# Fitting an antibody to a coral COX assembly protein

A short polar loop and the helices around it form the surface that this antibody Fv covers on its target, COX assembly mitochondrial protein from Scleractinia. Every structure and binding effect described here is computed, and none has been measured.

Target sequence: MADVDADVLKDWMHQKAKLNCNSLVQAFLDCAQDRTISLAWTCRPEHKAMKQCMEGFYRRANFTKYRQEYLRTVKSK

Starting antibody: VH: QVQLLESGAELARPGASVKLSCKASGYTLTSKDIQWVRQRPGQGLEWIGAIVLDKGEIRYSQKFKGKATLTADTSSSTASMQLSSLASEDSAVYYCARSRNLQEYWGQGTSVTVSS VL: DIQMTQSPSSLSASLGGKVTITCKANQDIDDLLAWYQHKPGKGPRLLIYYASMLQSGISSRFSGSGSGRDYSFSISNLEPEDAATYYCLQFYDKSPTFGGGTKLEIK

In silico complex, binder last:
Amino acid sequence: MADVDADVLKDWMHQKAKLNCNSLVQAFLDCAQDRTISLAWTCRPEHKAMKQCMEGFYRRANFTKYRQEYLRTVKSK
Amino acid sequence: QVQLLESGAELARPGASVKLSCKASGYTLTSKDIQWVRQRPGQGLEWIGAIVLDKGEIRYSQKFKGKATLTADTSSSTASMQLSSLASEDSAVYYCARSRNLQEYWGQGTSVTVSS
Amino acid sequence: DIQMTQSPSSLSASLGGKVTITCKANQDIDDLLAWYQHKPGKGPRLLIYYASMLQSGISSRFSGSGSGRDYSFSISNLEPEDAATYYCLQFYDKSPTFGGGTKLEIK
């Protein structure tokens, strides 16, 4: 079985989670535009919704399935 | 490029008030956050408060409630902080910052000296 | 208010070395923490946002990490211009607070 760095796979899974939760990620980024400090309280609902979607994705994720998908994708390039 | 124009140094007597200003220029004209910070001589940084312009929202550190009053004038792109009932412990350098694209643009600081 | 305990309060290090500064919050702050550099006569400078996000134009020698209540900030390959005071700032709630600061001297 191909040897995959756990950190690389973790990053790949993270990108997949962002795609799965795309509309919530965009809502958070739109809220965060031109803010720094106020993001924490002004965009808290958007941040929470995005985090909950991504955490739900990780809970449902089949680690072996995504490892195989990563290997297929990286090696085809 | 100049992104902020701060008002000049202030010398005040105890019990007086001063008003410091922070005018947007260039990239900071679209900023949503304006925050204020001070440093007393020999001390660390203290967060005072912030205006969230698009929400019309003002936040103060508990220590500075009743001491600082934050306002903004959108027609002149100027935010102001009024410090009231000045005492010697209010002598400090005061900074404002404006936000743009998750970055902060800070002023060089405005000195306030309270002396009897 | 959320209290930030920053340590050490001061340190001295050699050129080319590495230093690590820590901040501990008295409650979970969900990575809503920033790191600032402050030099006399200049305004504060945001280095790290959201615990680990390096700001545009800031050297990759600076890094941040941590979660929950415990956060770290490191500078590798120290240069003379790194002499400054460094602060963490929590912005989790509507009353952000700075840590006490760490004065870094370069030998």

Numbering runs sequentially along each chain. Each variant is compared with the template, the best design so far, which changes only when a swap improves on it.

## Arginine in place of heavy-chain Asn101

Problem: What does a long, positive side chain do here in CDR-H3?

Solution: The swap is predicted to be tolerated. Both residues hydrogen-bond to target Asp34 through their backbone, so the side chain probably matters little.

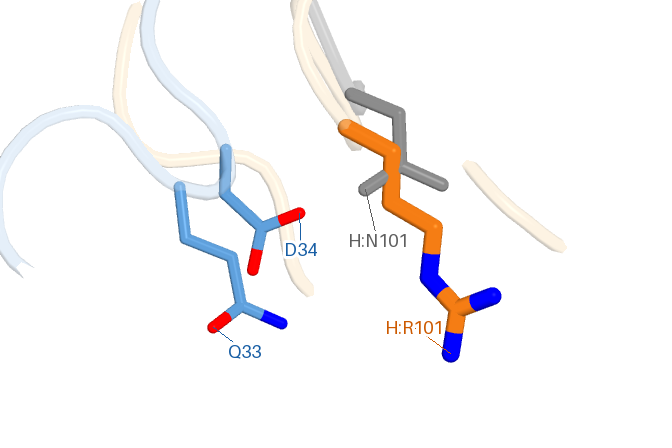
Arginine in place of heavy-chain Asn101 near target Gln33 and Asp34, with the old side chain gray, the new one orange and target residues blue. Here and below, any dashes link polar atoms that lie close in one sampled model; a bond that most other predictions lack is treated as absent in the text.

## Glutamate in place of light-chain Lys94

Problem: What follows from reversing this CDR-L3 charge?

Solution: Predicted binding is unchanged. Either residue rests against target Trp41, suggesting that the contact needs a carbon chain more than a particular charge.

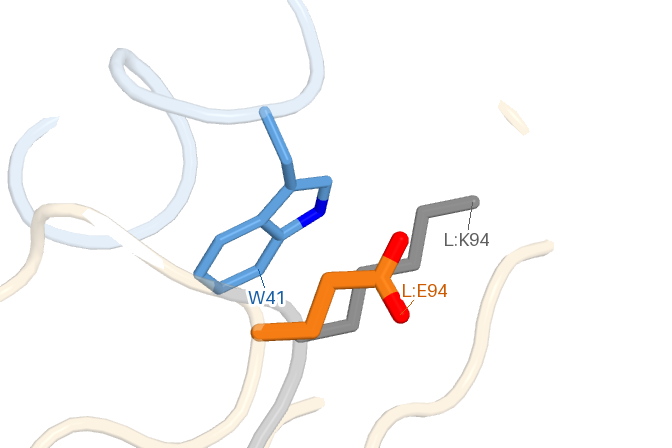
Glutamate in place of light-chain Lys94, with target Trp41.

## Tyrosine in place of heavy-chain Asp54

Problem: How does an aromatic ring compare with this CDR-H2 acid?

Solution: It is predicted to be damaging. Aspartate forms a salt bridge with target Arg35, which neutral tyrosine cannot replace. That loss is a plausible cause, but the variant's placement is too uncertain to read its contacts.

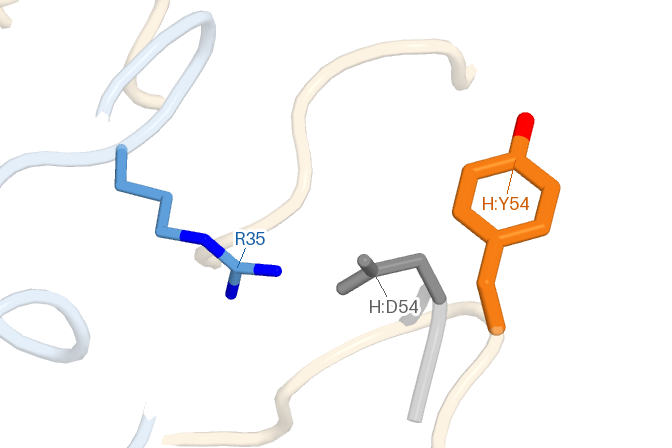
Tyrosine in place of heavy-chain Asp54, with target Arg35.

## Aspartate in place of heavy-chain Glu57

Problem: Does the length of this CDR-H2 acid matter?

Solution: Shortening it leaves predicted binding unchanged. Aspartate still hydrogen-bonds to target Trp41, as glutamate does.

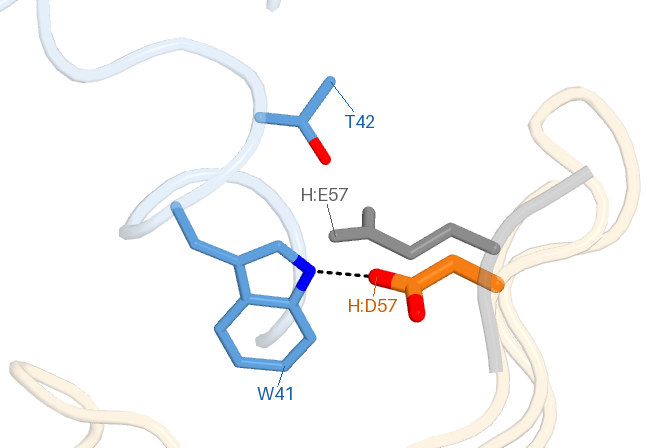
Aspartate in place of heavy-chain Glu57, with target Trp41 and Thr42.

## Alanine in place of heavy-chain Asn101

Problem: What if this CDR-H3 side chain shrinks to a methyl group?

Solution: Alanine is predicted to be tolerated. As with arginine, the backbone bond to target Asp34 survives.

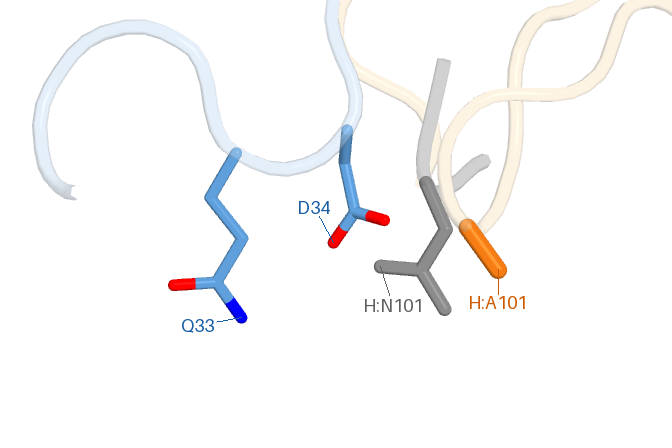
Alanine in place of heavy-chain Asn101, with target Gln33 and Asp34.

## Arginine in place of heavy-chain Ser99

Problem: How does added bulk affect this CDR-H3 position?

Solution: Predicted binding stays level. Serine bonds to the backbone of target Asp34, while arginine bonds to that of Arg35. Both lie against target Arg35 and Thr36, so one grip apparently replaces another.

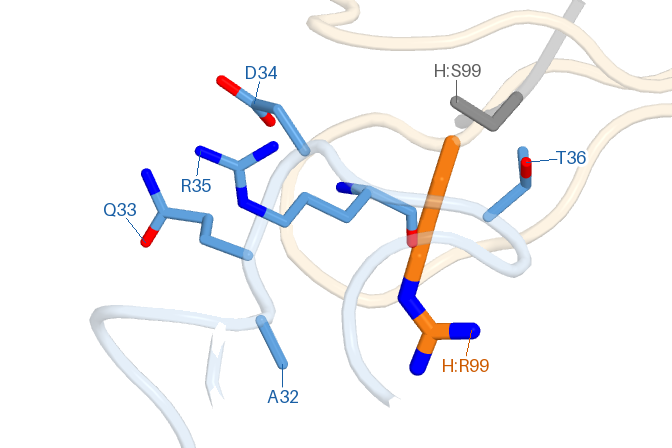
Arginine in place of heavy-chain Ser99, with target Ala32 through Thr36.

## Alanine in place of heavy-chain Lys32

Problem: What happens when this CDR-H1 lysine is trimmed?

Solution: Predicted binding is reduced. Lysine lies along target Gln33, Asp34 and Arg35, hydrogen-bonding to the loop's backbone, whereas alanine keeps no stable contact. Lysine's reach seems to outweigh any repulsion from Arg35.

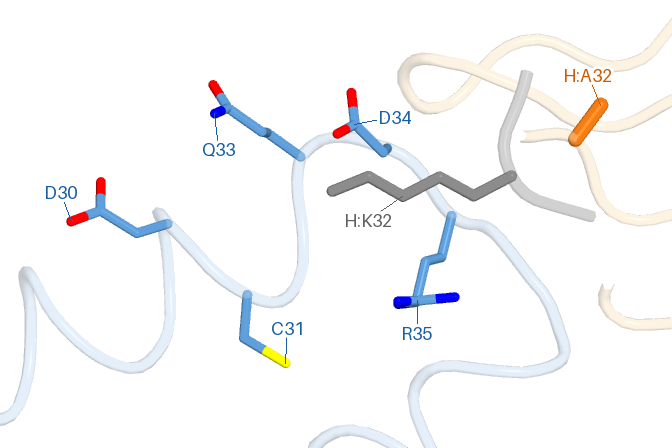
Alanine in place of heavy-chain Lys32, with target Asp30, Cys31 and Gln33 through Arg35.

## Alanine in place of light-chain Phe91

Problem: What comes of removing this CDR-L3 ring?

Solution: Predicted binding is greatly improved, and this variant becomes the template. Phenylalanine touches target Ile37 and Ala40. Alanine keeps the Ile37 contact and adds a backbone hydrogen bond to target Arg44, while heavy-chain Asp33 and Gln35 gain contacts with target Thr36. The ring may have kept the antibody from settling against the helix.

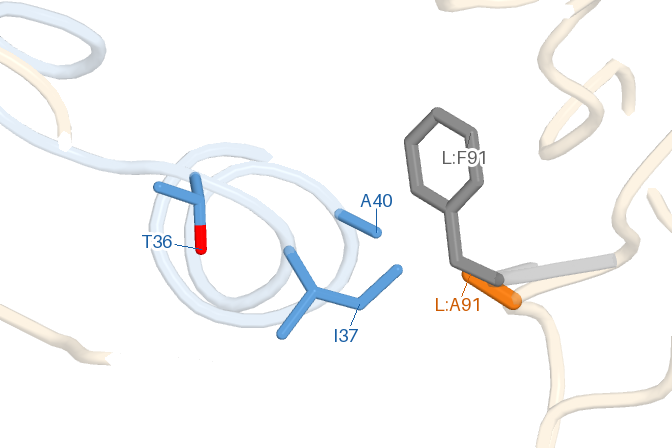
Alanine in place of light-chain Phe91, with target Thr36, Ile37 and Ala40.

## Serine in place of light-chain Tyr50

Problem: How does a small hydroxyl side chain compare with this CDR-L2 tyrosine?

Solution: Serine is predicted to be advantageous and joins the template. Tyrosine presses on target Phe28, Leu39, Ala40 and His47 and forms hydrogen bonds to the target backbone, while serine only grazes the surface. However, light-chain Asp30 gains a salt bridge to target Lys51, and light-chain Asp31 now rests against that lysine. Less bulk may let these acids approach.

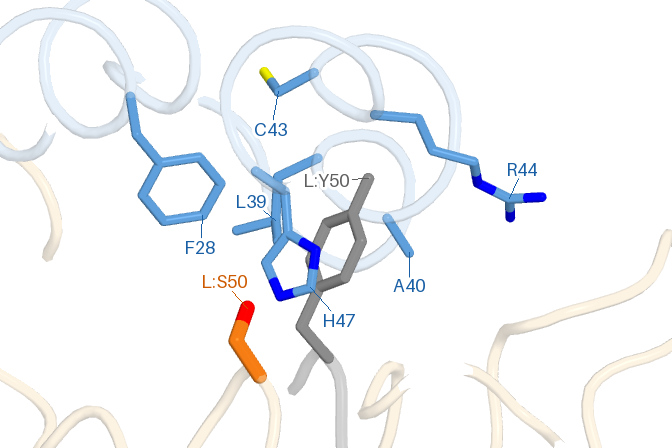
Serine in place of light-chain Tyr50, with target Phe28, Leu39, Ala40, Cys43, Arg44 and His47.

## Asparagine in place of light-chain Tyr92

Problem: What does an amide do at this CDR-L3 position?

Solution: Predicted binding is unchanged. Tyrosine bonds to target Arg44 through its backbone, and asparagine also bonds to Arg44, so the ring appears dispensable.

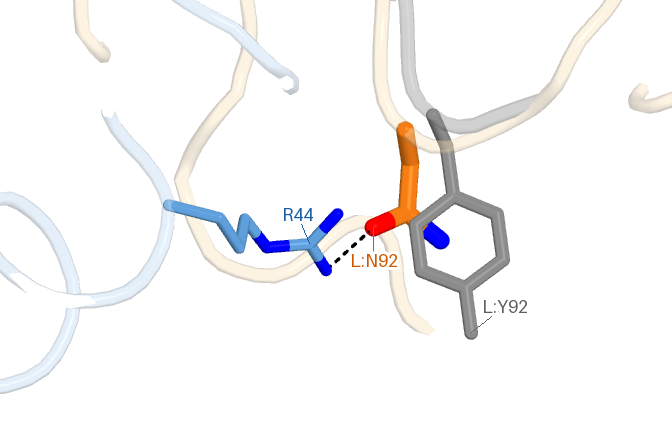
Asparagine in place of light-chain Tyr92, with target Arg44.

## Arginine in place of light-chain Asp30

Problem: What if this CDR-L1 acid turns positive?

Solution: The reversal is predicted to be tolerated. The salt bridge to target Lys51 disappears, and arginine only brushes target His47 and Lys51. Neighbouring light-chain Asp31 may be partner enough for the lysine.

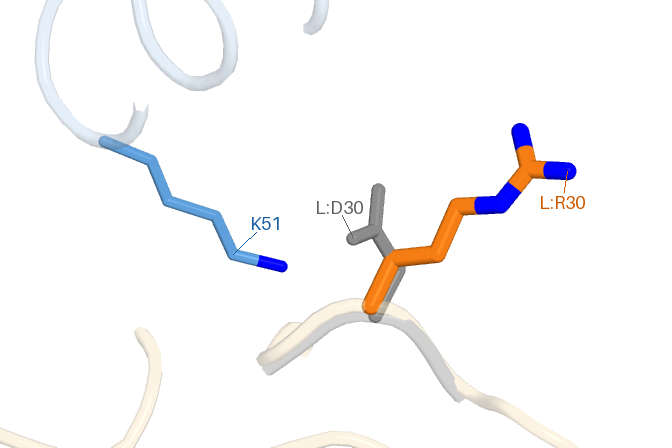
Arginine in place of light-chain Asp30, with target Lys51.

## Glutamine in place of heavy-chain Arg98

Problem: Does the charge at the base of CDR-H3 matter?

Solution: Removing it leaves predicted binding unchanged. Both residues scarcely reach target Thr36, so little direct contact is at stake.

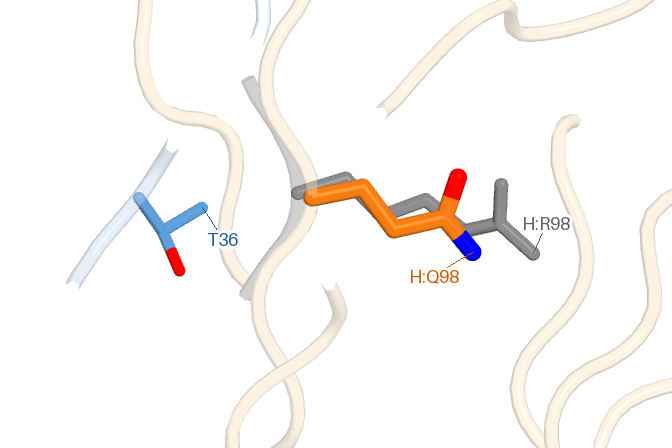
Glutamine in place of heavy-chain Arg98, with target Thr36.

## Tyrosine in place of heavy-chain Glu104

Problem: How does a ring fare late in CDR-H3?

Solution: The swap is predicted to be damaging. Tyrosine keeps glutamate's contact with target Thr36 and even adds a bond to its backbone, though heavy-chain Ser99 loses touch with that threonine. Crowding or the lost charge could be responsible, but the contacts do not settle it.

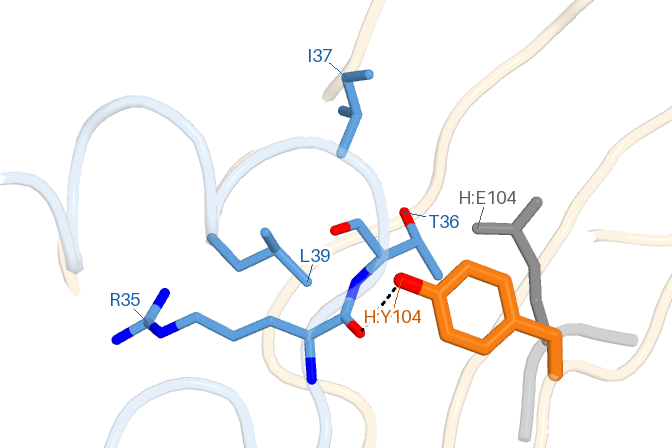
Tyrosine in place of heavy-chain Glu104, with target Arg35, Thr36, Ile37 and Leu39.

## Alanine in place of heavy-chain Ser99

Problem: What does this CDR-H3 hydroxyl contribute?

Solution: Predicted binding is unchanged without it. Alanine still lies against target Asp34, Arg35 and Thr36, but lacks the bond that serine makes to the Arg35 backbone in this template. A new backbone bond between heavy-chain Asn101 and target Asp34 may compensate.

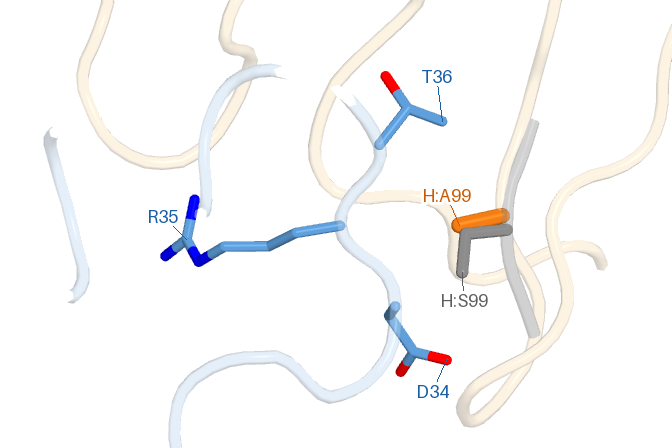
Alanine in place of heavy-chain Ser99, with target Asp34, Arg35 and Thr36.

## Asparagine in place of light-chain Ser52

Problem: What does a larger, neutral side chain do here in CDR-L2?

Solution: Asparagine is predicted to be tolerated. Like serine, it makes only glancing contact with target His14.

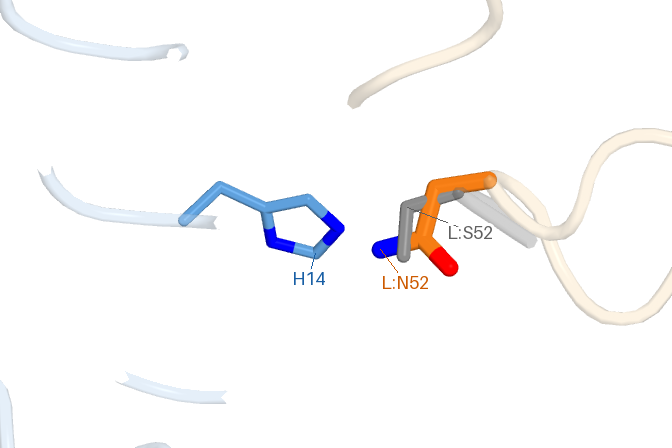
Asparagine in place of light-chain Ser52, with target His14.

## Isoleucine in place of heavy-chain Gln35

Problem: How does a hydrophobic residue compare with this CDR-H1 amide?

Solution: Predicted binding is reduced. Both residues sit against target Thr36 and Ile37, so the contacts offer no explanation. The branched shape or lost polarity may fit poorly.

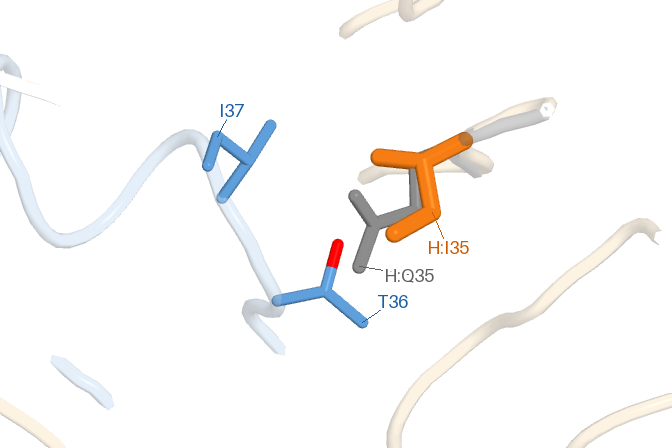
Isoleucine in place of heavy-chain Gln35, with target Thr36 and Ile37.

## Aspartate in place of light-chain Ser52

Problem: What does a negative charge do at this CDR-L2 position?

Solution: Predicted binding is improved, and aspartate enters the template. Where serine grazes target His14, aspartate rests against it and forms a salt bridge with target Lys51. Light-chain Ser50 gains bonds to target His47 and Lys51, while light-chain Asp30 gives up its bridge. Since similarly sized asparagine brings no predicted gain, charge is the likely cause.

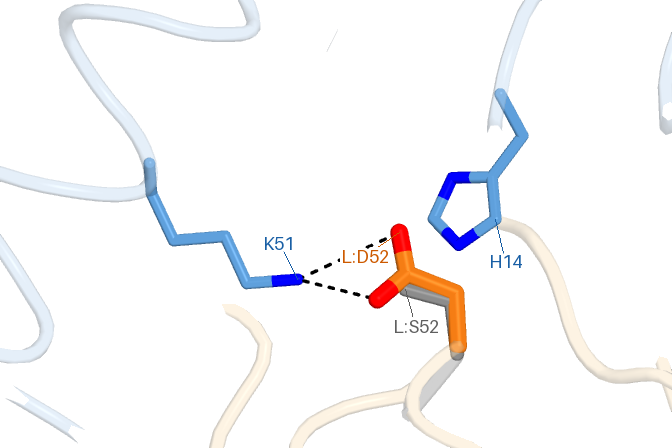
Aspartate in place of light-chain Ser52, with target His14 and Lys51.

## Glycine in place of heavy-chain Asn101

Problem: What if this CDR-H3 position has no side chain?

Solution: Glycine is predicted to be tolerated. Its backbone still bonds to target Asp34, consistent with the arginine and alanine variants.

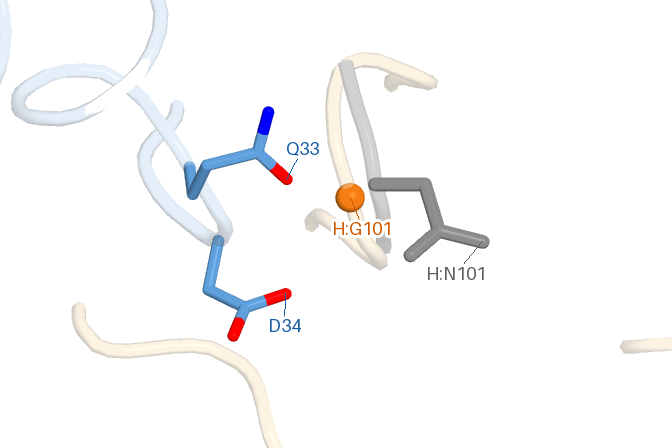
Glycine in place of heavy-chain Asn101, with target Gln33 and Asp34.

## What this target wants from a binder

The best design carries three light-chain swaps: alanine in place of Phe91, serine in place of Tyr50 and aspartate in place of Ser52. Its modelled interface is confident, and predicted binding is greatly improved over the start.

Final antibody: VH: QVQLLESGAELARPGASVKLSCKASGYTLTSKDIQWVRQRPGQGLEWIGAIVLDKGEIRYSQKFKGKATLTADTSSSTASMQLSSLASEDSAVYYCARSRNLQEYWGQGTSVTVSS VL: DIQMTQSPSSLSASLGGKVTITCKANQDIDDLLAWYQHKPGKGPRLLIYSADMLQSGISSRFSGSGSGRDYSFSISNLEPEDAATYYCLQAYDKSPTFGGGTKLEIK

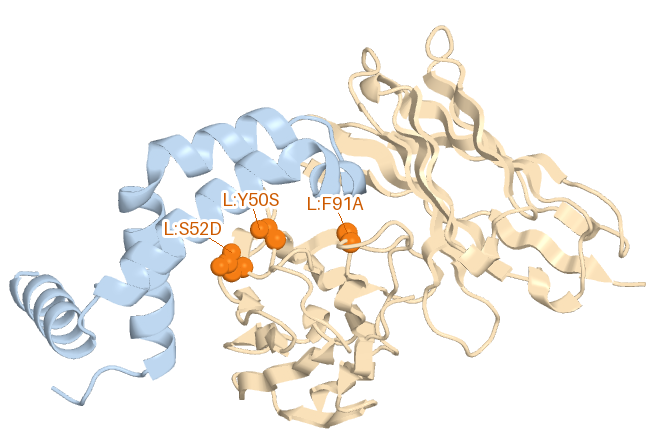
The whole final complex, with the target pale blue, the antibody pale orange and the changed side chains as orange spheres.

On the light chain, the predictions favor small residues at 91 and 50, facing the target surface from Ile37 to His47, and an acid at 52 to meet target Lys51. Light-chain positions 30, 92 and 94 accept the quite different side chains tried.

On the heavy chain, they favor keeping the long Lys32 along the target loop, acidic Asp54 opposite target Arg35, and polar Gln35 and Glu104 beside target Thr36. Heavy-chain Asp33 also hydrogen-bonds to target Thr36 and Ser38, though it is never varied. Either acid serves at heavy-chain 57, while 99 and 101 accept both small and large residues.

The predictions argue against the original rings at light-chain 50 and 91, tyrosine at heavy-chain 54 or 104, isoleucine at heavy-chain 35 and alanine at heavy-chain 32. On this surface, room to fit and a well-placed charge appear to count for more than added bulk.